Side-chain choices in an antibody Fv against a DUF3247 family protein

An arginine on a helix near the amino terminus marked the site on the target, a DUF3247 family protein from Xanthomonadaceae. Loops from both chains of the binder, an antibody Fv, met around it. All structures and effects described here were computed predictions, plausible but never verified by measurement.

Target sequence: MSKYAERVHTDRNKIAELEALVTQLPSEARVALLLEDGRQLRGTVPVQPTVQIFRDAQEQEGVNALLRLDDLADPSHQHHLWLDQVRKVTPLGSF

Starting design: VH: EVQLVQSGAEVKKPGASVKVSCKASGYTFTGYFFHWVRQAPGQGLEWIGGINLKAGNTYYRRKFQGRVTMTADTSTSTVYMELSSLRSEDTAVYYCARDRSSDLGAPYTIAYWGQGTLVTVSS VL: DVQVTQSPSSLSASVGDRVTITCRSSQSLDLKNGFISLSWYLHKPGKAPQLLIYDARKRESGVPDRFSGSGSGTDFTLTISSLQPEDFATYYCLQSRYIPLTFGQGTKVEIK

Binder residues carry the prefix H: or L: for the heavy or light chain, and target residues carry none. Numbering is sequential along each chain. Each trial was compared with the parent, the best design up to that point.

In the starting design, H:Tyr108 and L:Leu31 lay against Arg12, while the backbones of H:Leu104, H:Ala106 and L:Arg97 formed hydrogen bonds with it. CDR-L3 ran alongside Thr10 and Asp11, and CDR-H2 covered Glu19, Val51 and Val63.

In the first trial, H:tyrosine 108 to aspartate appeared to impair predicted binding. The tyrosine, in CDR-H3, had both rested against Arg12 and hydrogen-bonded to it, whereas the variant could not be placed on the target with confidence. Although aspartate can pair with arginine, its charge was probably a poor substitute for the reach and surface of a ring.

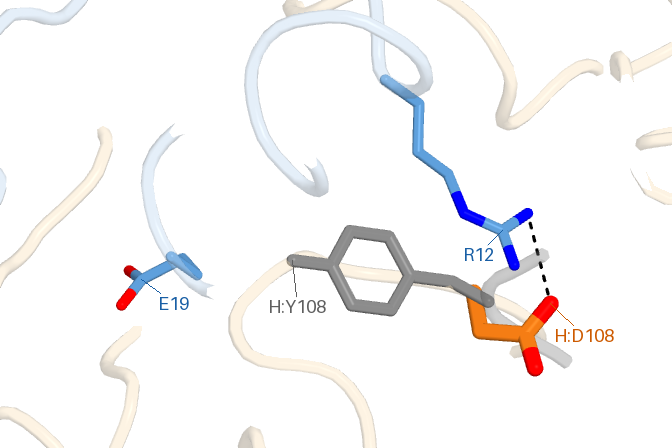
H:tyrosine 108 to aspartate, with the old side chain in gray, the new one in orange, and target residues Arg12 and Glu19 in blue. Throughout, dashed lines are the polar contacts of just the one model drawn; a bond that most other predictions lack is treated as absent in the text.

L:leucine 31 to aspartate, in CDR-L1, likely made a poorer binder than the parent, according to the model. Leucine had flanked Arg12, and no reliable pose emerged with aspartate. Arginine has a hydrocarbon stem as well as a charged tip, so a nonpolar neighbor may have served it better than a short acid.

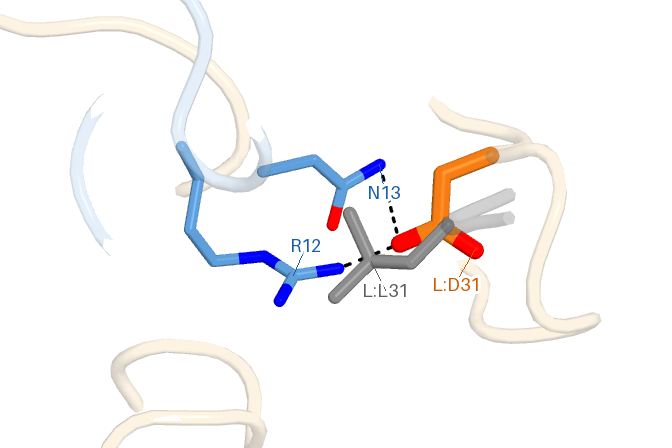
L:leucine 31 to aspartate, with target residues Arg12 and Asn13.

For the L:leucine 31 to serine variant, predicted affinity fell relative to the parent. The leucine contact with Arg12 again gave way to an uncertain pose. Because serine is neutral, the loss of nonpolar bulk offered a better common explanation for these two results than charge did.

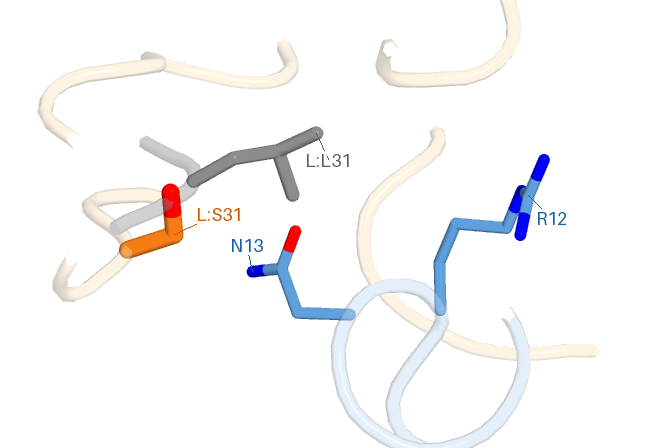
L:leucine 31 to serine, with target residues Arg12 and Asn13.

L:arginine 97 to lysine left the modelled hold on the target looser than the parent's. This CDR-L3 arginine had lain against Asp11, formed a salt bridge with it, and joined its backbone to that of Arg12 by a hydrogen bond. Lysine kept the charge but yielded no dependable pose, suggesting that the flat guanidinium group, with its several hydrogen-bond donors, also mattered.

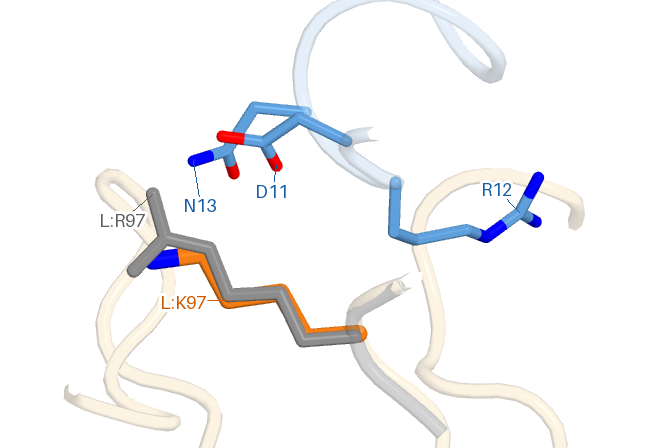
L:arginine 97 to lysine, overlaid on the parent's pose, with target residues Asp11, Arg12 and Asn13.

L:isoleucine 99 to leucine, also in CDR-L3, appeared to improve predicted binding. Isoleucine had touched Ile15 and made a backbone hydrogen bond with Thr10. Leucine kept both and also packed against Thr10, although H:Arg62 lost its contact with Glu61. Moving the branch one carbon outward seemed to fit the same nonpolar volume more closely to the surface. This variant became the parent.

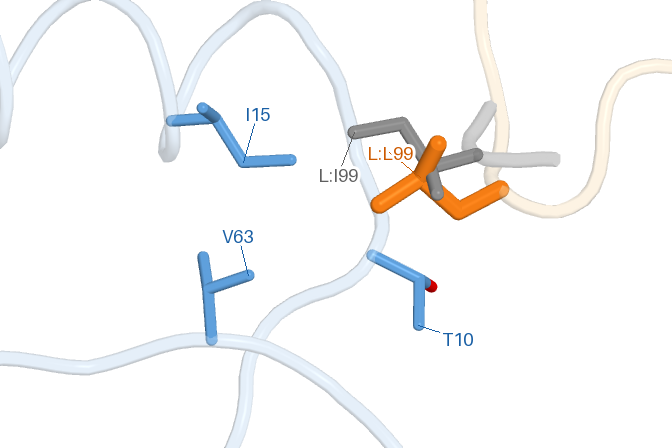
L:isoleucine 99 to leucine, with target residues Thr10, Ile15 and Val63.

H:alanine 55 to valine, in CDR-H2, was predicted to give a better binder than the parent. In that parent the alanine had only grazed Thr50. Valine lay against Glu19, and the contact between H:Arg62 and Glu61 returned. The added methyl groups plausibly bridged a gap to the helix, where the stem of a glutamate can offer nonpolar surface. The mutation was carried forward.

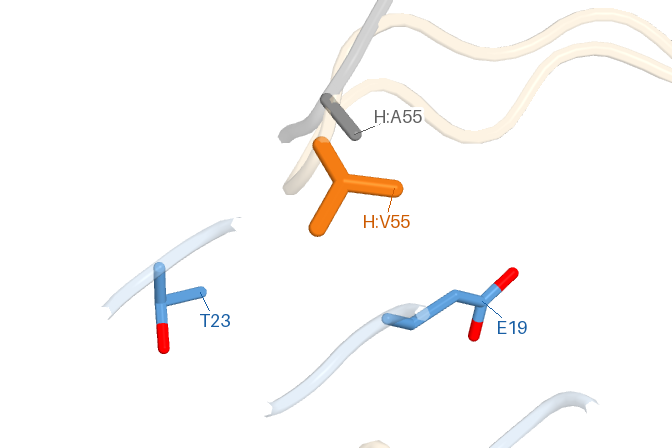
H:alanine 55 to valine, with the old binder overlaid on the new pose beside target residues Glu19 and Thr23.

For the L:tyrosine 98 to histidine variant, computed affinity fell sharply. Histidine preserved the tyrosine's contact with Asp11 and added a hydrogen bond to Thr10, while H:Arg62 gained a salt bridge with Glu61. However, its CDR-L3 neighbor L:Leu99 no longer packed against Thr10. That loss and the smaller ring may have outweighed the new polar bonds, though the contacts did not fully explain so large a drop.

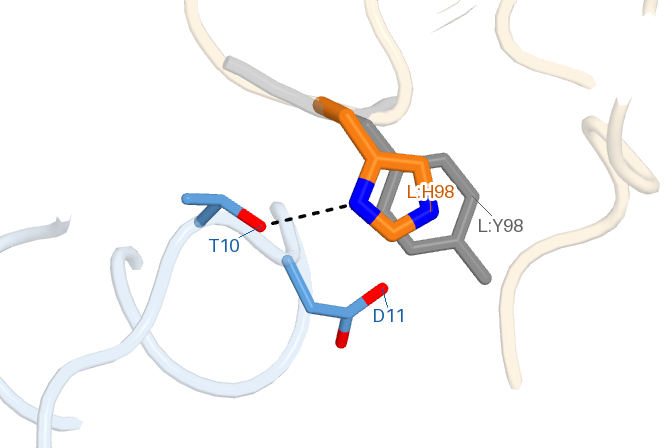
L:tyrosine 98 to histidine, with target residues Thr10 and Asp11.

L:leucine 101 to alanine left the predicted hold about as it was. Neither residue made a persistent contact with the target, so this part of CDR-L3 seemed to contribute little to the interface. The parent kept its leucine.

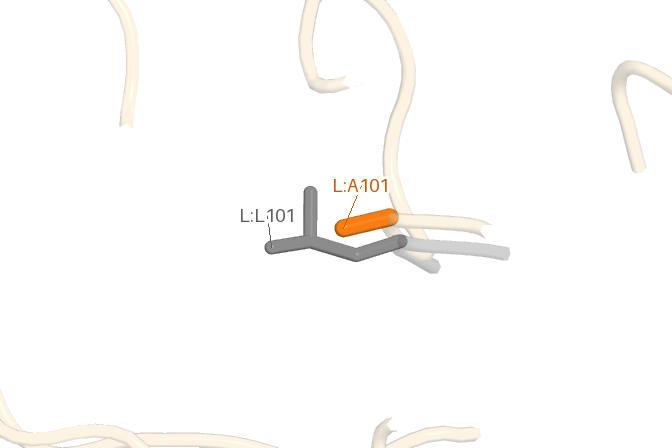
L:leucine 101 to alanine, with no target residue near enough to be drawn.

H:alanine 106 to isoleucine appeared to impair binding in the model. Both residues hydrogen-bonded to Arg12 through the backbone, so the contacts did not account for the difference. A bulky side chain branched close to the backbone may have suited the CDR-H3 loop less well.

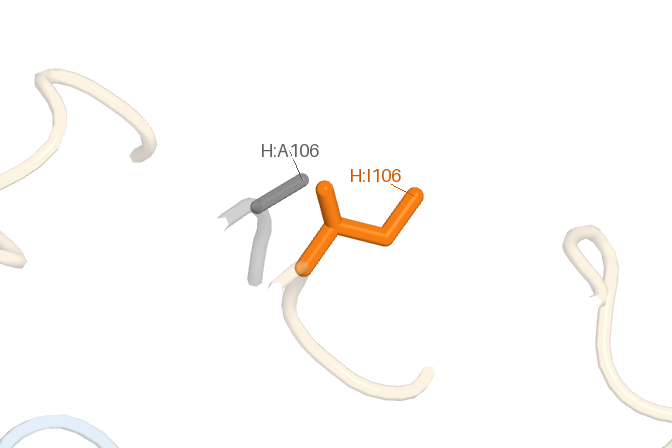
H:alanine 106 to isoleucine, with no target residue close enough to show.

H:tyrosine 108 to tryptophan likely made a better binder than the parent, by the model's estimate. Tryptophan gave up the hydrogen bond to Arg12 but still lay against that residue and now reached Ile15 as well. Taken with the aspartate trial, this suggested that broad aromatic surface counted for more here than a polar partner for the arginine. The tryptophan passed into the parent.

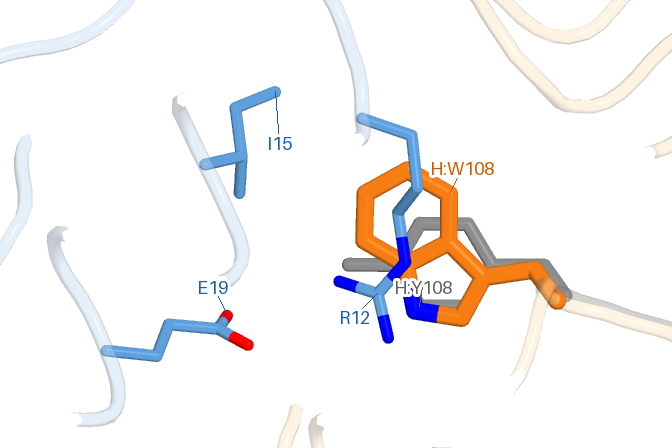
H:tyrosine 108 to tryptophan, with target residues Arg12, Ile15 and Glu19.

For the L:arginine 97 to glutamine variant, expected affinity fell relative to the new parent. The backbone bond with Arg12 survived, but the salt bridge and packing with Asp11 were replaced by a hydrogen bond. A neutral amide apparently made a less effective partner for the carboxylate.

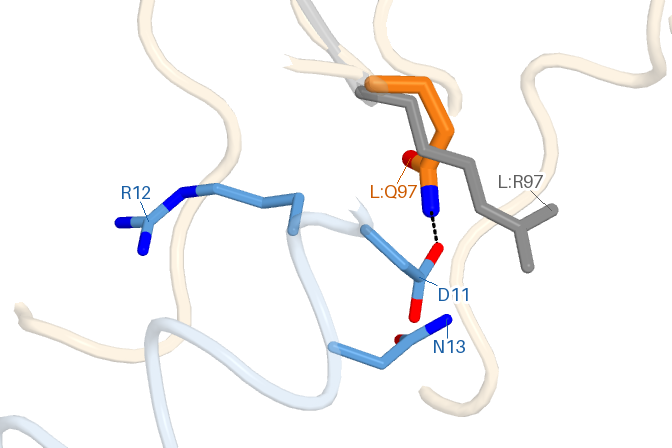
L:arginine 97 to glutamine, with target residues Asp11, Arg12 and Asn13.

L:arginine 97 to serine left the computed hold looser. Serine retained the backbone bond with Arg12 but did not engage Asp11, and the backbone of L:Lys32 lost its hydrogen bond to Asn13. The lysine, glutamine and serine results together implied that this position drew on the length, charge and shape of arginine in combination.

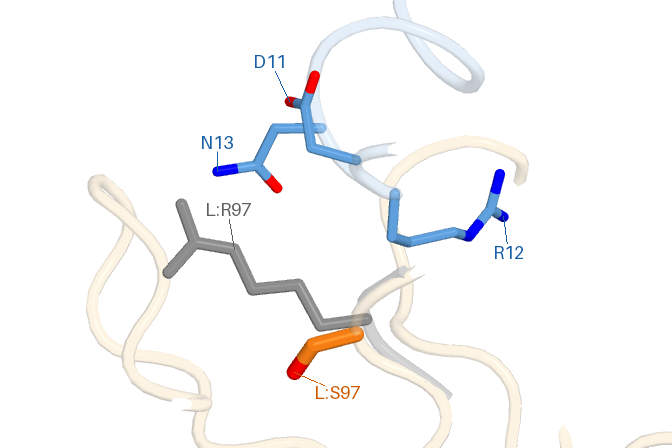
L:arginine 97 to serine, with target residues Asp11, Arg12 and Asn13.

L:leucine 99 to glutamate appeared to impair predicted binding severely. Leucine had fitted against Thr10 and Ile15, whereas the variant had no trustworthy pose from which to read contacts. A carboxylate in that largely nonpolar spot would probably have had to shed water with little in return.

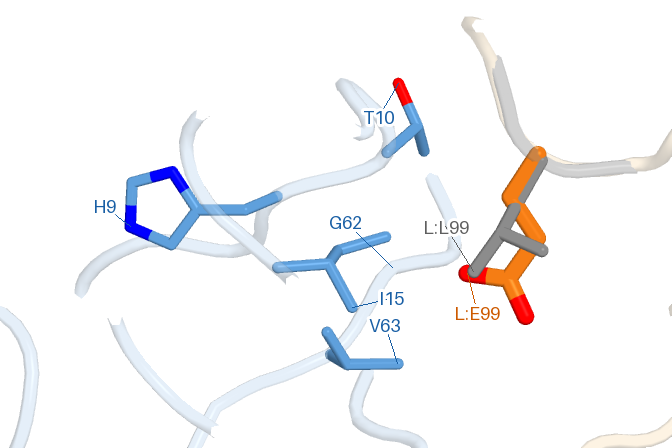
L:leucine 99 to glutamate, overlaid on the parent's pose, with target residues including Thr10, Ile15 and Val63.

L:leucine 31 to lysine was predicted to give a far poorer binder than the parent. In this parent the leucine touched both Arg12 and Asn13. Lysine merely brushed Asn13, and the adjacent L:Lys32 lost both its packing and its backbone hydrogen bond with that residue. As with aspartate and serine, a nonpolar side chain had been removed, and repulsion from Arg12 may have added to the cost.

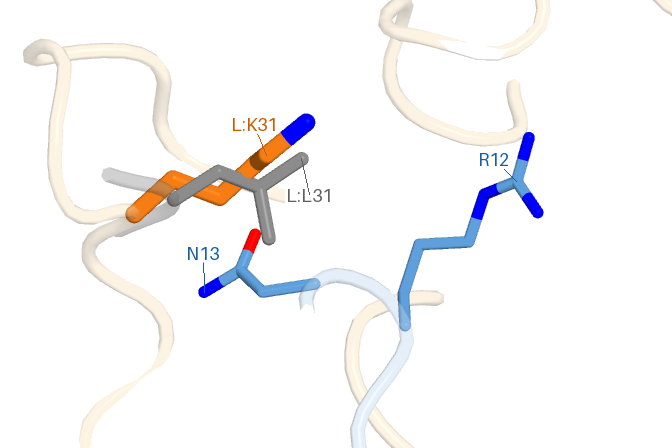
L:leucine 31 to lysine, with target residues Arg12 and Asn13.

For the H:alanine 106 to aspartate variant, predicted affinity stayed roughly level. The backbone hydrogen bond to Arg12 persisted, and the acid formed no salt bridge with the target. The position seemed to act through its main chain, accepting aspartate more readily than the bulkier isoleucine. Alanine remained in the parent.

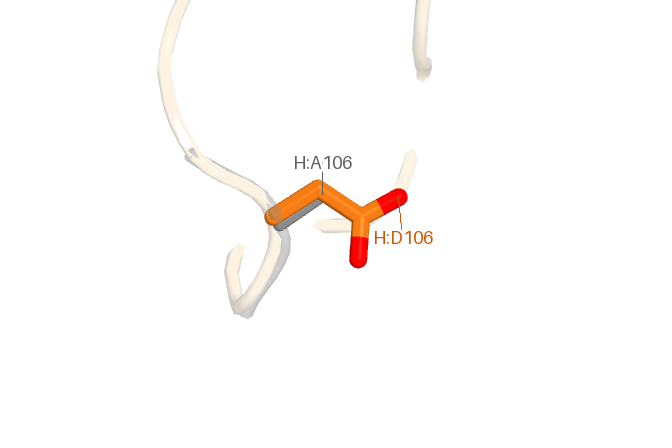
H:alanine 106 to aspartate, with no target residue near enough to be drawn.

H:asparagine 57 to alanine left the modelled hold tighter than the parent's. The CDR-H2 asparagine had touched Val51 and hydrogen-bonded to its backbone, and alanine kept only the packing. The contacts alone did not explain the gain, but the bond may not have repaid the cost of stripping water from an amide beside a valine. The alanine was carried forward.

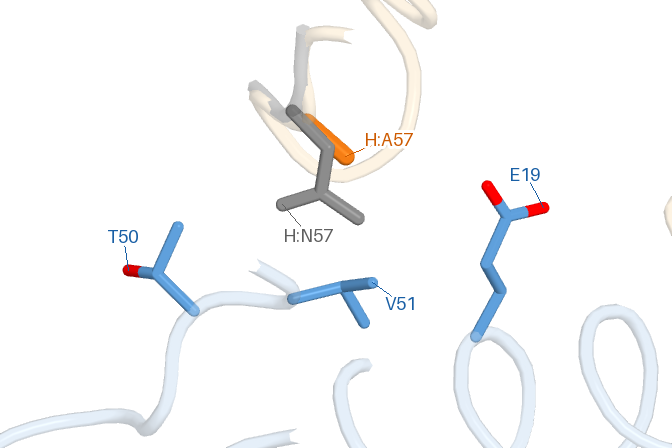
H:asparagine 57 to alanine, with target residues Glu19, Thr50 and Val51.

L:leucine 99 to arginine appeared to impair computed binding greatly. Where leucine had nestled against Thr10 and Ile15, arginine gave no convincing arrangement of the complex. Since glutamate had fared similarly, the spot seemed to disfavor a long, charged side chain of either sign.

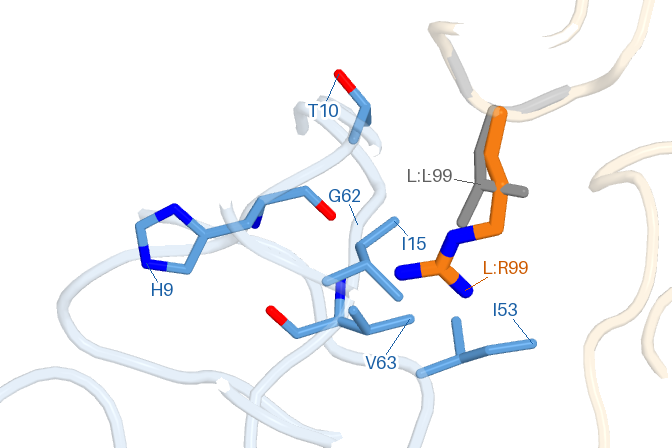
L:leucine 99 to arginine, overlaid on the parent's pose, with target residues including Thr10, Ile15, Ile53 and Val63.

The best design of the series combined L:isoleucine 99 to leucine, H:alanine 55 to valine, H:tyrosine 108 to tryptophan and H:asparagine 57 to alanine. It was predicted to bind far better than the starting design, and its interface was modelled with confidence.

Final design: VH: EVQLVQSGAEVKKPGASVKVSCKASGYTFTGYFFHWVRQAPGQGLEWIGGINLKVGATYYRRKFQGRVTMTADTSTSTVYMELSSLRSEDTAVYYCARDRSSDLGAPWTIAYWGQGTLVTVSS VL: DVQVTQSPSSLSASVGDRVTITCRSSQSLDLKNGFISLSWYLHKPGKAPQLLIYDARKRESGVPDRFSGSGSGTDFTLTISSLQPEDFATYYCLQSRYLPLTFGQGTKVEIK

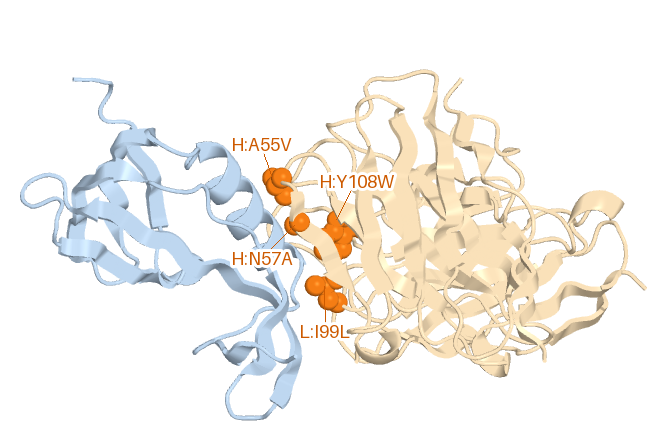
The whole final complex, with the target in pale blue, the binder in pale orange, and side chains that differ from the start as orange spheres.

The predictions favored a binder that surrounded Arg12 and Ile15 with well-fitted nonpolar surface: a large aromatic ring as in H:Trp108, and leucines as in L:Leu31 and L:Leu99. Beside Asp11 they favored L:Arg97 for its salt bridge and L:Tyr98 over histidine. In CDR-H2 they preferred compact nonpolar residues, H:Val55 against Glu19 and Val22, and H:Ala57 against Val51. Hydrogen bonds from H:Asn52 and H:Tyr59 to Glu19 were present in both the starting and final designs, as were backbone bonds to Thr10, Arg12 and Asn13, although no trial isolated their worth.

The predictions argued against charge in place of L:Leu99, polar or charged replacements for L:Leu31, an acid instead of the ring of H:Trp108, branched bulk in place of H:Ala106, and even the conservative exchange of L:Arg97 for lysine. No acid introduced around Arg12 improved predicted binding, and two favorable mutations each gave up a hydrogen bond. On the whole, the model favored keeping the arginine paired with Asp11 and refining the nonpolar fit around it.